The target is the eukaryotic protein 6542_t:CDS:1.

Target sequence: MSLYFRVKNRRTTIFVTSNPQDEIYSIHKVLSSIISKDPKHIRLYNGDNLLDAGQTVESAGLTDEMVLGMTTFDEETDKWEELQIDKPEPADYEVSSYDEDNYGKGKAKA

Starting binder sequence: QKLYDYDKVISLLKKDGIKNAVLTDKDNKIIGSSNKKYIGKIFKYKKDSYYFADTAYINGIKSPIYVLDKQ

Backbone model:
Amino acid sequence: MSLYFRVKNRRTTIFVTSNPQDEIYSIHKVLSSIISKDPKHIRLYNGDNLLDAGQTVESAGLTDEMVLGMTTFDEETDKWEELQIDKPEPADYEVSSYDEDNYGKGKAKA
Amino acid sequence: QKLYDYDKVISLLKKDGIKNAVLTDKDNKIIGSSNKKYIGKIFKYKKDSYYFADTAYINGIKSPIYVLDKQ
């Protein structure tokens, strides 16, 4: 039976599934291919608790539809990223370069 | 396989507080919405009506998440 997880980092959510008997490291491997990072350079959290990649999903107490935090190792600074999950709030900054495309609006008659 | 269930993704985003999410592909085609009538239509972003909330990865495919403001 597959479990769904929301893996969150800042303003990003990565949806993954796993089975209760899978090692947590298998989630690292899936994330590795998505974000192009070494699986050993990924940390997963349940709340503030760093998950042991050698445990199974079940033994770590993970349940369906849980949110997991993610951080990655920054090779440039030789430091782990600080865990941060951003809230989905309205942006009140100017995003003109992303909002100036006309292909989404200017050809309704075509 | 199960990650192609965009209705499940929309329901999980609601649990995150993103209640009026619109999921698009790279061509702005709506692939997920709380209102199923919009599926398959082209998302027309309106600055005063929507905001960018999150970036979702579903089956490794990046989808920006926009939320209808005021709903």
């Amino acid at each position: 039976m597959s479990l769904y997880f929301r893996v969150k980092n800042r303003r990003t959510t990565i949806f993954v599934t796993s089975n209760p008997q899978d090692e947590i490291y298998s989630i690292h491997k899936v994330l590795s291919s998505i974000i192009s990072k070494d699986p050993k350079h990924i940390r997963l959290y349940n709340g503030d608790n760093l998950l042991d990649a050698g445990q199974t999903v079940e033994s770590a107490g993970l349940t369906d539809e849980m949110v997991l935090g993610m951080t990655t190792f920054d090779e440039e600074t030789d430091k782990w990223e600080e865990l941060q999950i951003d809230k989905p709030e309205p942006a009140d900054y100017e995003v003109s370069s992303y909002d100036e495309d006309n292909y989404g609006k200017g050809k309704a008659k075509a | 396989q199960k990650l192609y269930d965009y209705d499940k993704v929309i329901s999980l985003l609601k649990k995150d507080g993103i209640k009026n999410a619109v999921l698009t592909d790279k061509d702005n085609k709506i692939i997920g919405s709380s209102n199923k009538k919009y599926i398959g239509k082209i998302f027309k972003y309106k600055k005063d009506s929507y905001y960018f909330a999150d970036t979702a990865y579903i089956n490794g495919i990046k989808s920006p998440i926009y939320v209808l403001d005021k709903q």

All structures and outcomes described here are model predictions, and none comes from an experiment.

## Variant 1: V9I

Binder V9, in the first helix, rests against target F15. With isoleucine in its place, predicted binding is unchanged. The extra carbon also reaches target Y4 and the pose adjusts, but the wider hydrophobic contact brings no evident gain. The parent sequence keeps V9.

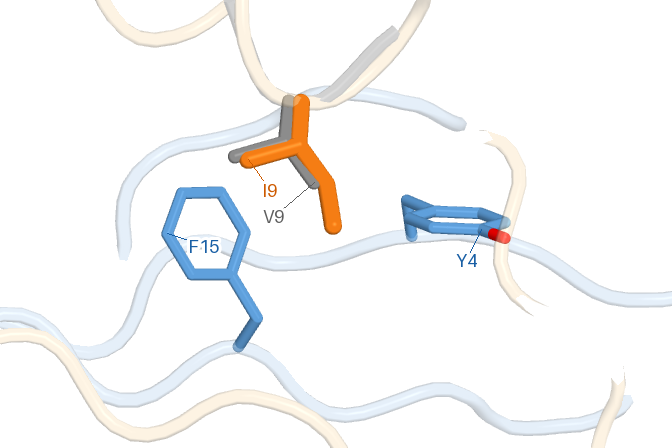
V9I beside target Y4 and F15, with the old side chain in gray, the new one in orange and target residues in blue. Dashes in these pictures mark polar contacts in a single prediction; some don't hold up in repeat predictions, and the text doesn't count them.

## Variant 2: Y51F+D54E

Both positions lie in the binder's third strand. Y51 leans on target E89 and P90, while D54 forms a salt bridge with target K8 and hydrogen bonds with T12 and T13. The variant ranks level with the parent sequence and is not kept. In a shifted pose, F51 has no stable partner, and E54 still touches target T12 and T13 but gives up the salt bridge and the bonds to their backbone. These contacts may be dispensable, though the swaps could also offset each other.

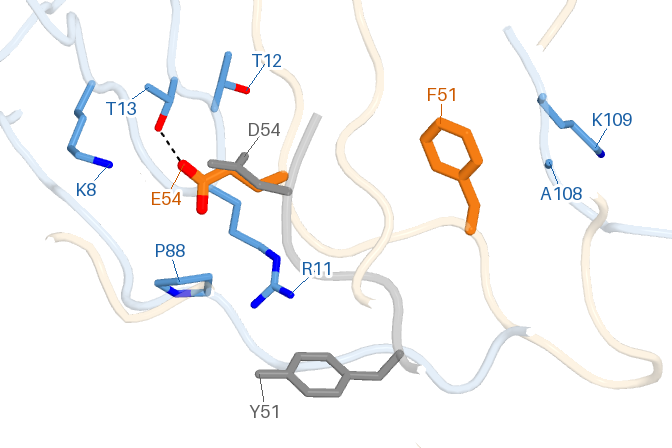
Y51F+D54E with target residues including K8, R11, T12, T13 and P88.

## Variant 3: L3P

L3, in the binder's N-terminal loop, has no lasting contact with the target. Proline makes no real difference to predicted binding. It finds no partner either, and the shifted pose drops a hydrogen bond from binder D54 to the target T13 backbone at no apparent cost. L3 stays.

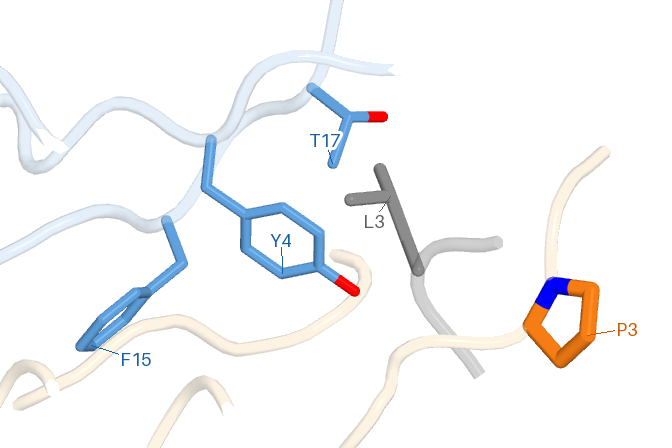
L3P near target Y4, F15 and T17.

## Variant 4: Y4F

Binder Y4 sits in the same loop, also without a steady partner. Removing its hydroxyl is predicted to strengthen binding, and Y4F enters the parent sequence. The pose shifts and the ring settles against target Y4, F15, V16 and T17. Binder Q1 gains a hydrogen bond to the target T17 backbone, while binder D54 loses its bond to the T13 backbone. Phenylalanine probably suits this largely nonpolar patch because it has no polar tip to bury.

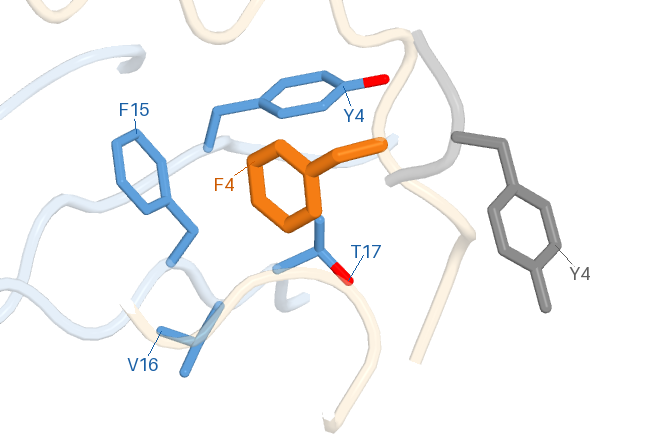
Binder Y4F with target Y4, F15, V16 and T17.

## Variant 5: A53I

A53, in the binder's third strand, hydrogen bonds through its backbone to target R11. The isoleucine variant ranks worse and is dropped. The binder adopts a different pose in which I53 makes no consistent contact. A bulky, branched side chain may not fit where the two chains approach so closely.

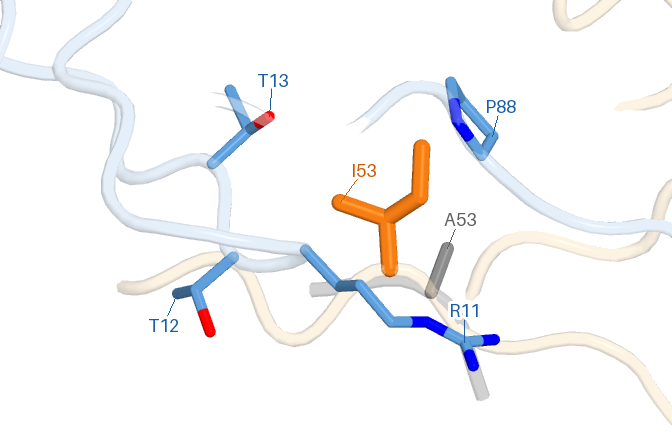
A53I among target R11, T12, T13 and P88.

## Variant 6: L12N

Binder L12, in the first helix, nestles against target R6, F15 and E65 and makes a backbone hydrogen bond to R6. Asparagine gives a far poorer predicted binder, so leucine stays. The model cannot place this variant reliably, leaving no new contacts to interpret. A polar amide is presumably a bad match for a site lined by an aromatic ring and the carbon stems of charged side chains.

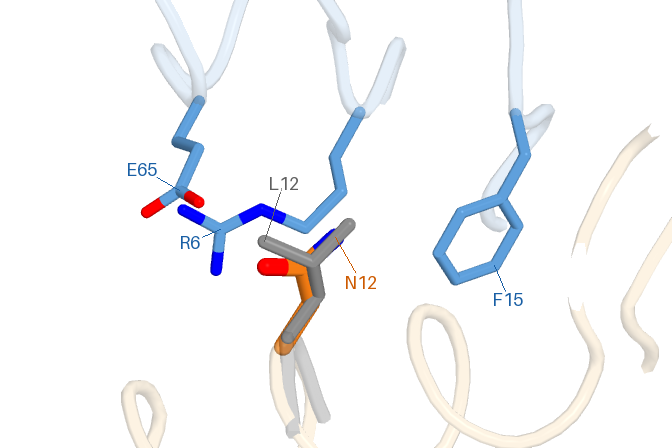
L12N with target R6, F15 and E65.

## Variant 7: K15R

K15, further along the binder helix, forms a salt bridge with target E65. The modelled interaction is about as strong with arginine, and lysine is retained. R15 preserves the bridge in a shifted pose, but also brings its positive charge near target R6, which may cancel any benefit.

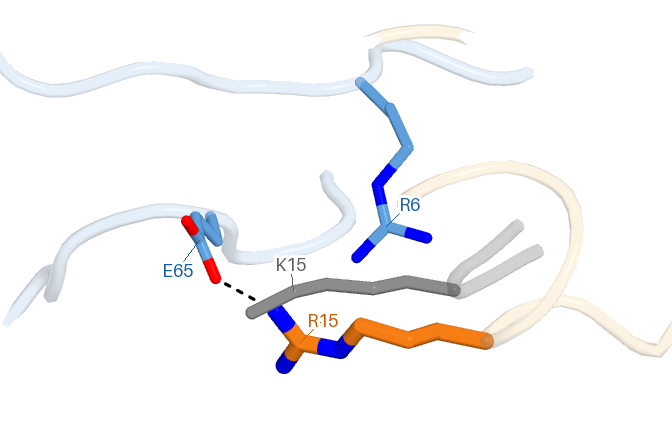
K15R with target R6 and E65.

## Variant 8: K70P

K70 lies in the binder's C-terminal loop and has no regular target contact. Predicted binding holds steady with proline. The pose moves, but P70 engages nothing either, consistent with a position outside the interface. The swap is not carried forward.

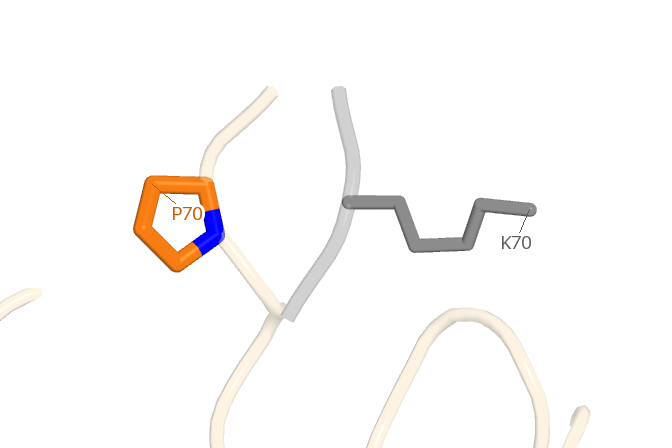
K70P, with no target residue close enough to be drawn.

## Variant 9: L13M+I18V

Binder L13, in the helix, touches target F15, and I18, in the following loop, touches target P88. Together the swaps are predicted to weaken binding, and neither is kept. M13 still meets F15, but the shorter V18 only grazes P88. The pose shifts, adding helix contacts near target Y4 and D64 while breaking hydrogen bonds from binder Q1 to target T17 and from binder F52 and T55 to target R11. Those losses may explain the result, but neither swap can be singled out.

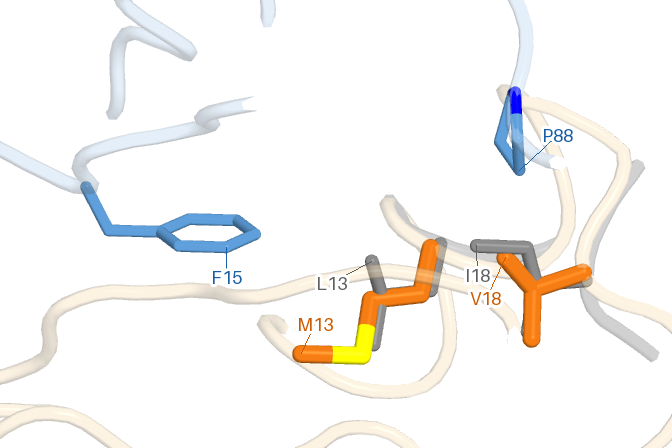
L13M+I18V with target F15 and P88.

## Variant 10: Q1S

Q1, at the binder's N-terminus, lies against target V16, T17 and V30 and hydrogen bonds to both the backbone and side chain of T17. With serine, the modelled interaction gets weaker, so Q1 remains. The pose shifts and S1 holds none of these contacts, probably because it is too short.

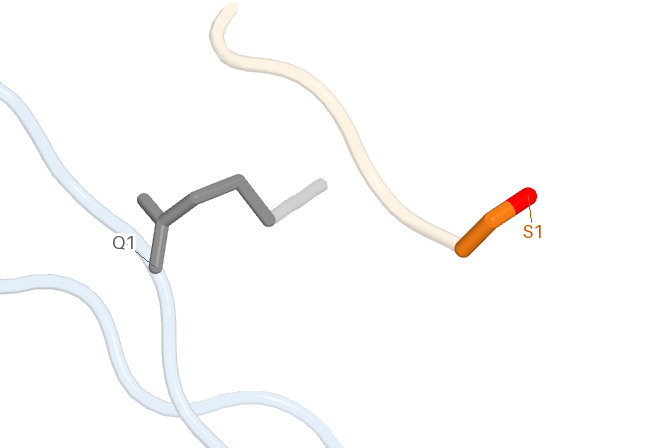
Q1S, with no target residue within drawing range.

## Variant 11: K15Y+K70H

Binder K15 supplies a salt bridge to target E65, whereas K70 has no steady partner. This pair ranks worse than the parent sequence and is set aside. In the shifted pose, Y15 lies against target R6 and H70 stays unengaged. The lost bridge is the likelier cause, since arginine preserved it and was tolerated, although the two swaps are not separated here.

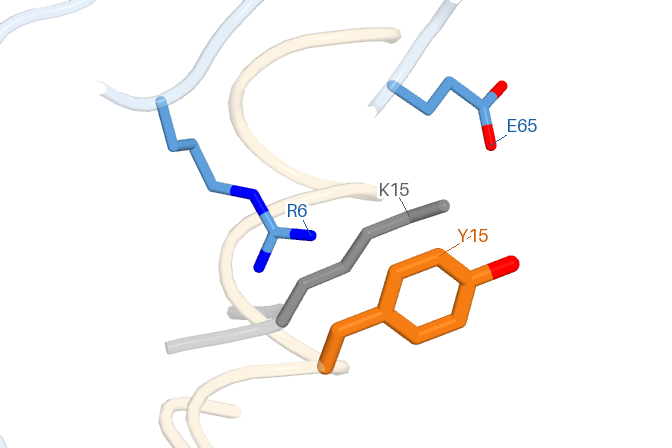
The K15Y swap with target R6 and E65.

## Variant 12: Q1N

This swap shortens binder Q1, the partner of target V16, T17 and V30, by one carbon while keeping its amide. Predicted binding is reduced, and glutamine stays. Like serine, N1 makes no lasting contact, which suggests that a polar group needs glutamine's reach to be useful here.

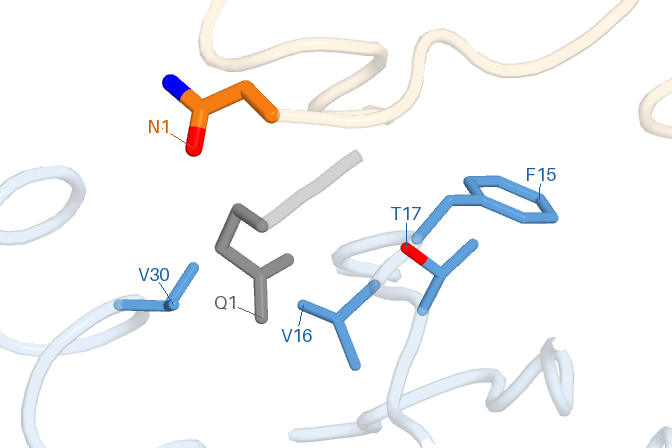
Q1N near target F15, V16, T17 and V30.

## Variant 13: V9I+Q71R

Binder V9 touches target F15, and the C-terminal Q71 has no stable contact. The combination is a poorer predicted binder and is not adopted. I9 again reaches target Y4 as well as F15, R71 finds no partner, and the shifted pose loses the backbone hydrogen bond from binder F52 to target R11. V9I alone was neutral, but that was before Y4F, so the decline cannot be pinned on Q71R.

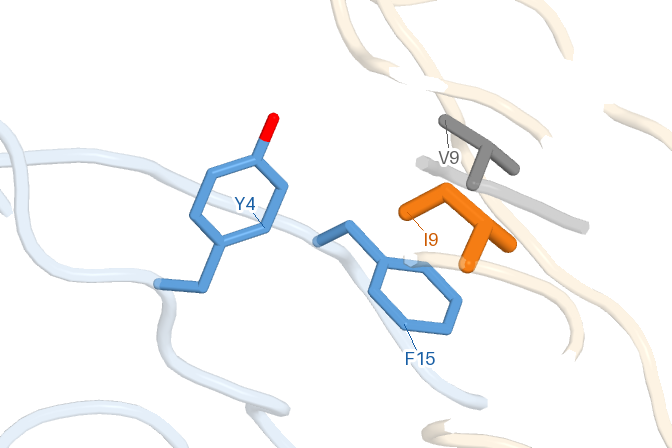
The V9I swap with target Y4 and F15.

## Variant 14: D69Y

D69, in the binder's C-terminal loop, does not engage the target. Predicted binding is improved with tyrosine, and D69Y joins Y4F in the parent sequence. The new ring lies against target P90, while binder D54 loses a contact with target R11. Aromatic rings stack well on proline, and removing a negative charge near this acidic stretch of the target may also help.

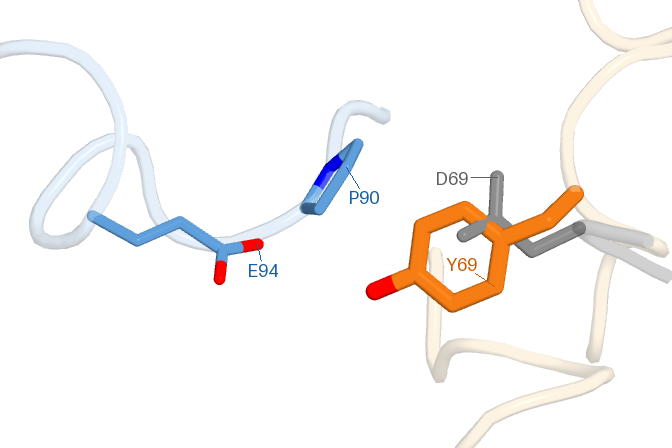
D69Y with target P90 and E94.

## Variant 15: T55I

T55, in the binder's third strand, pairs backbone to backbone with target R11 and T13. Isoleucine is predicted to weaken binding greatly, so threonine is kept. Only the bond to T13 survives. As the pose shifts, binder D5 and K8 gain contacts around target Y4, D64 and E65, but binder Q1 loses contacts with target T17 and V30. The bulkier side chain may disturb the strand pairing enough to displace the far end of the interface.

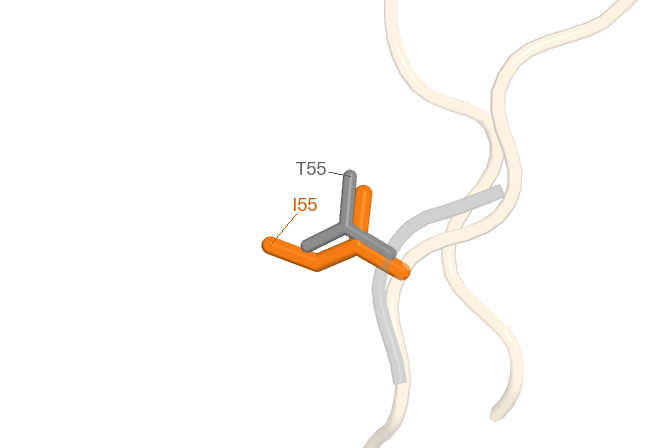
T55I, with no target residue near enough to be shown.

## Variant 16: L12I

In the current parent sequence, binder L12 touches target F15 and E65 and hydrogen bonds through its backbone to R6. Its isomer ranks far worse and is discarded. I12 contacts target Y4, R6, F15 and E65, but the hydrogen bond is gone, and the pose shifts with the same gains and losses at binder D5, K8 and Q1 as in T55I. Taken with L12N, this suggests that the site needs leucine's shape as well as its hydrophobicity. Isoleucine branches next to the backbone, which also suits a helix less well.

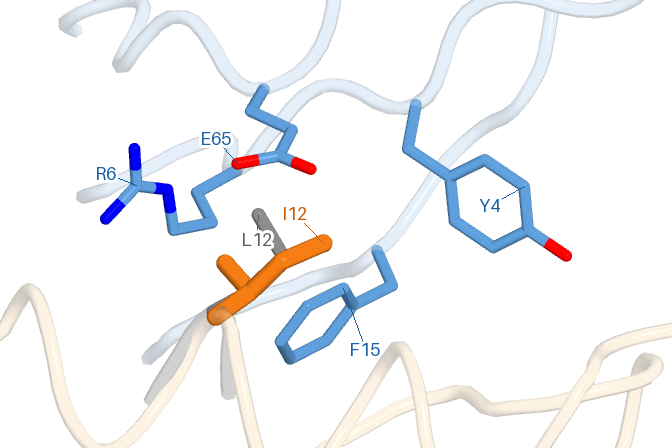
L12I with target Y4, R6, F15 and E65.

## Variant 17: D48E+Y50A

Binder D48 sits in the loop before the third strand and Y50 in the strand itself, and neither has a steady target contact. The modelled interaction gets much stronger, and both swaps enter the parent sequence. Neither new residue engages the target, although binder L12 regains contact with target R6 and binder D54 with target R11. These small changes do not explain so large a gain. The effect may act through the binder's own fold, and the credit cannot be divided between the swaps.

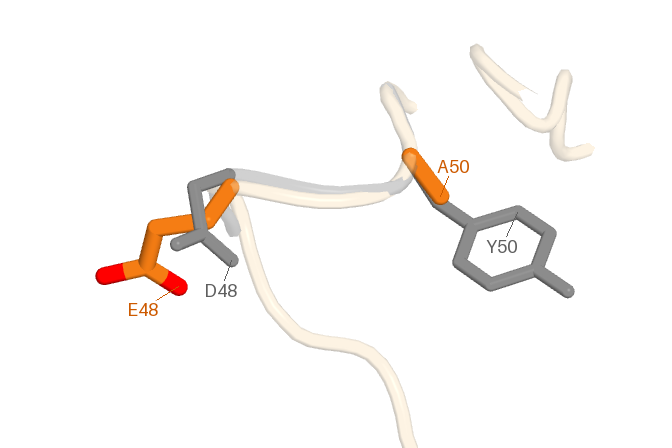
D48E+Y50A, with no target residue close enough to appear.

## Variant 18: Y51R

Y51, in the binder's third strand, rests on target E89 and P90. Arginine sharply reduces predicted binding, and tyrosine stays. R51 forms a salt bridge with E89, but the pose shifts and both it and binder Y69 lose P90, while binder K44 picks up target N102. Since the earlier variant containing Y51F gave up the position 51 contacts harmlessly, the cause may be a wider disturbance, including the dislodging of Y69.

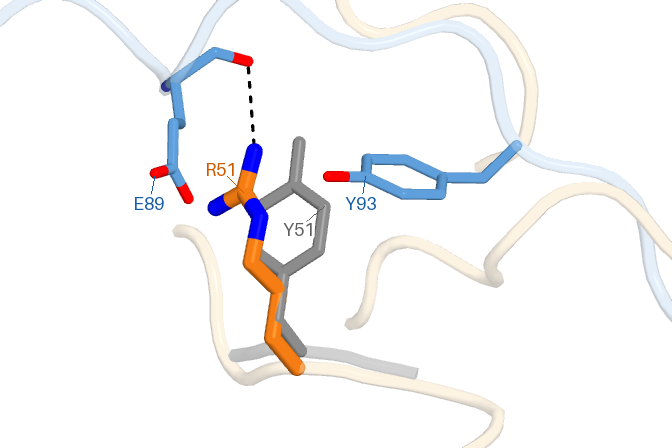
Y51R with target E89 and Y93.

## What the target wants from a binder

The best design is variant 17, which carries Y4F+D48E+Y50A+D69Y and ranks far better than the starting binder, with a confidently predicted interface.

Final binder sequence: QKLFDYDKVISLLKKDGIKNAVLTDKDNKIIGSSNKKYIGKIFKYKKESAYFADTAYINGIKSPIYVLYKQ

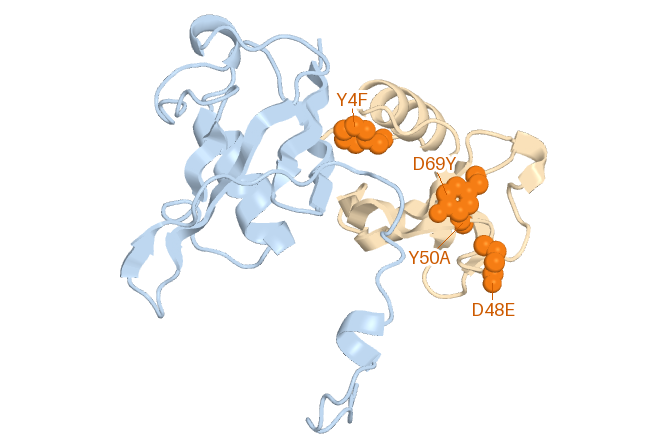
The final complex, with the target in pale blue, the binder in pale orange and the side chains that differ from the start as orange spheres.

The predictions favor hydrophobic cover around target F15, supplied by binder F4, V9, L12, L13, A56 and I58. Position 4 does better with phenylalanine than tyrosine, and position 12 prefers leucine to both a polar residue and its own isomer. Nearby, binder position 1 favors glutamine, long enough to reach target T17 and V30. Charged pairs flank this patch: binder K8 and K15 meet target E65, and binder D16 meets target R6 and K8. Either lysine or arginine serves at binder position 15.

The models also favor an undisturbed pairing of binder residues 52 to 57 with target R11 to F15, with small A53 and T55 in preference to isoleucine. At the target's P88 to P90 loop, they favor aromatic rings at binder positions 51 and 69, with I18 beside target P88. E48 and A50 are favored as a pair despite lying off the interface. Swaps to avoid are those that add a local contact, even a salt bridge, while pulling the binder away from target R11, T17 or P90.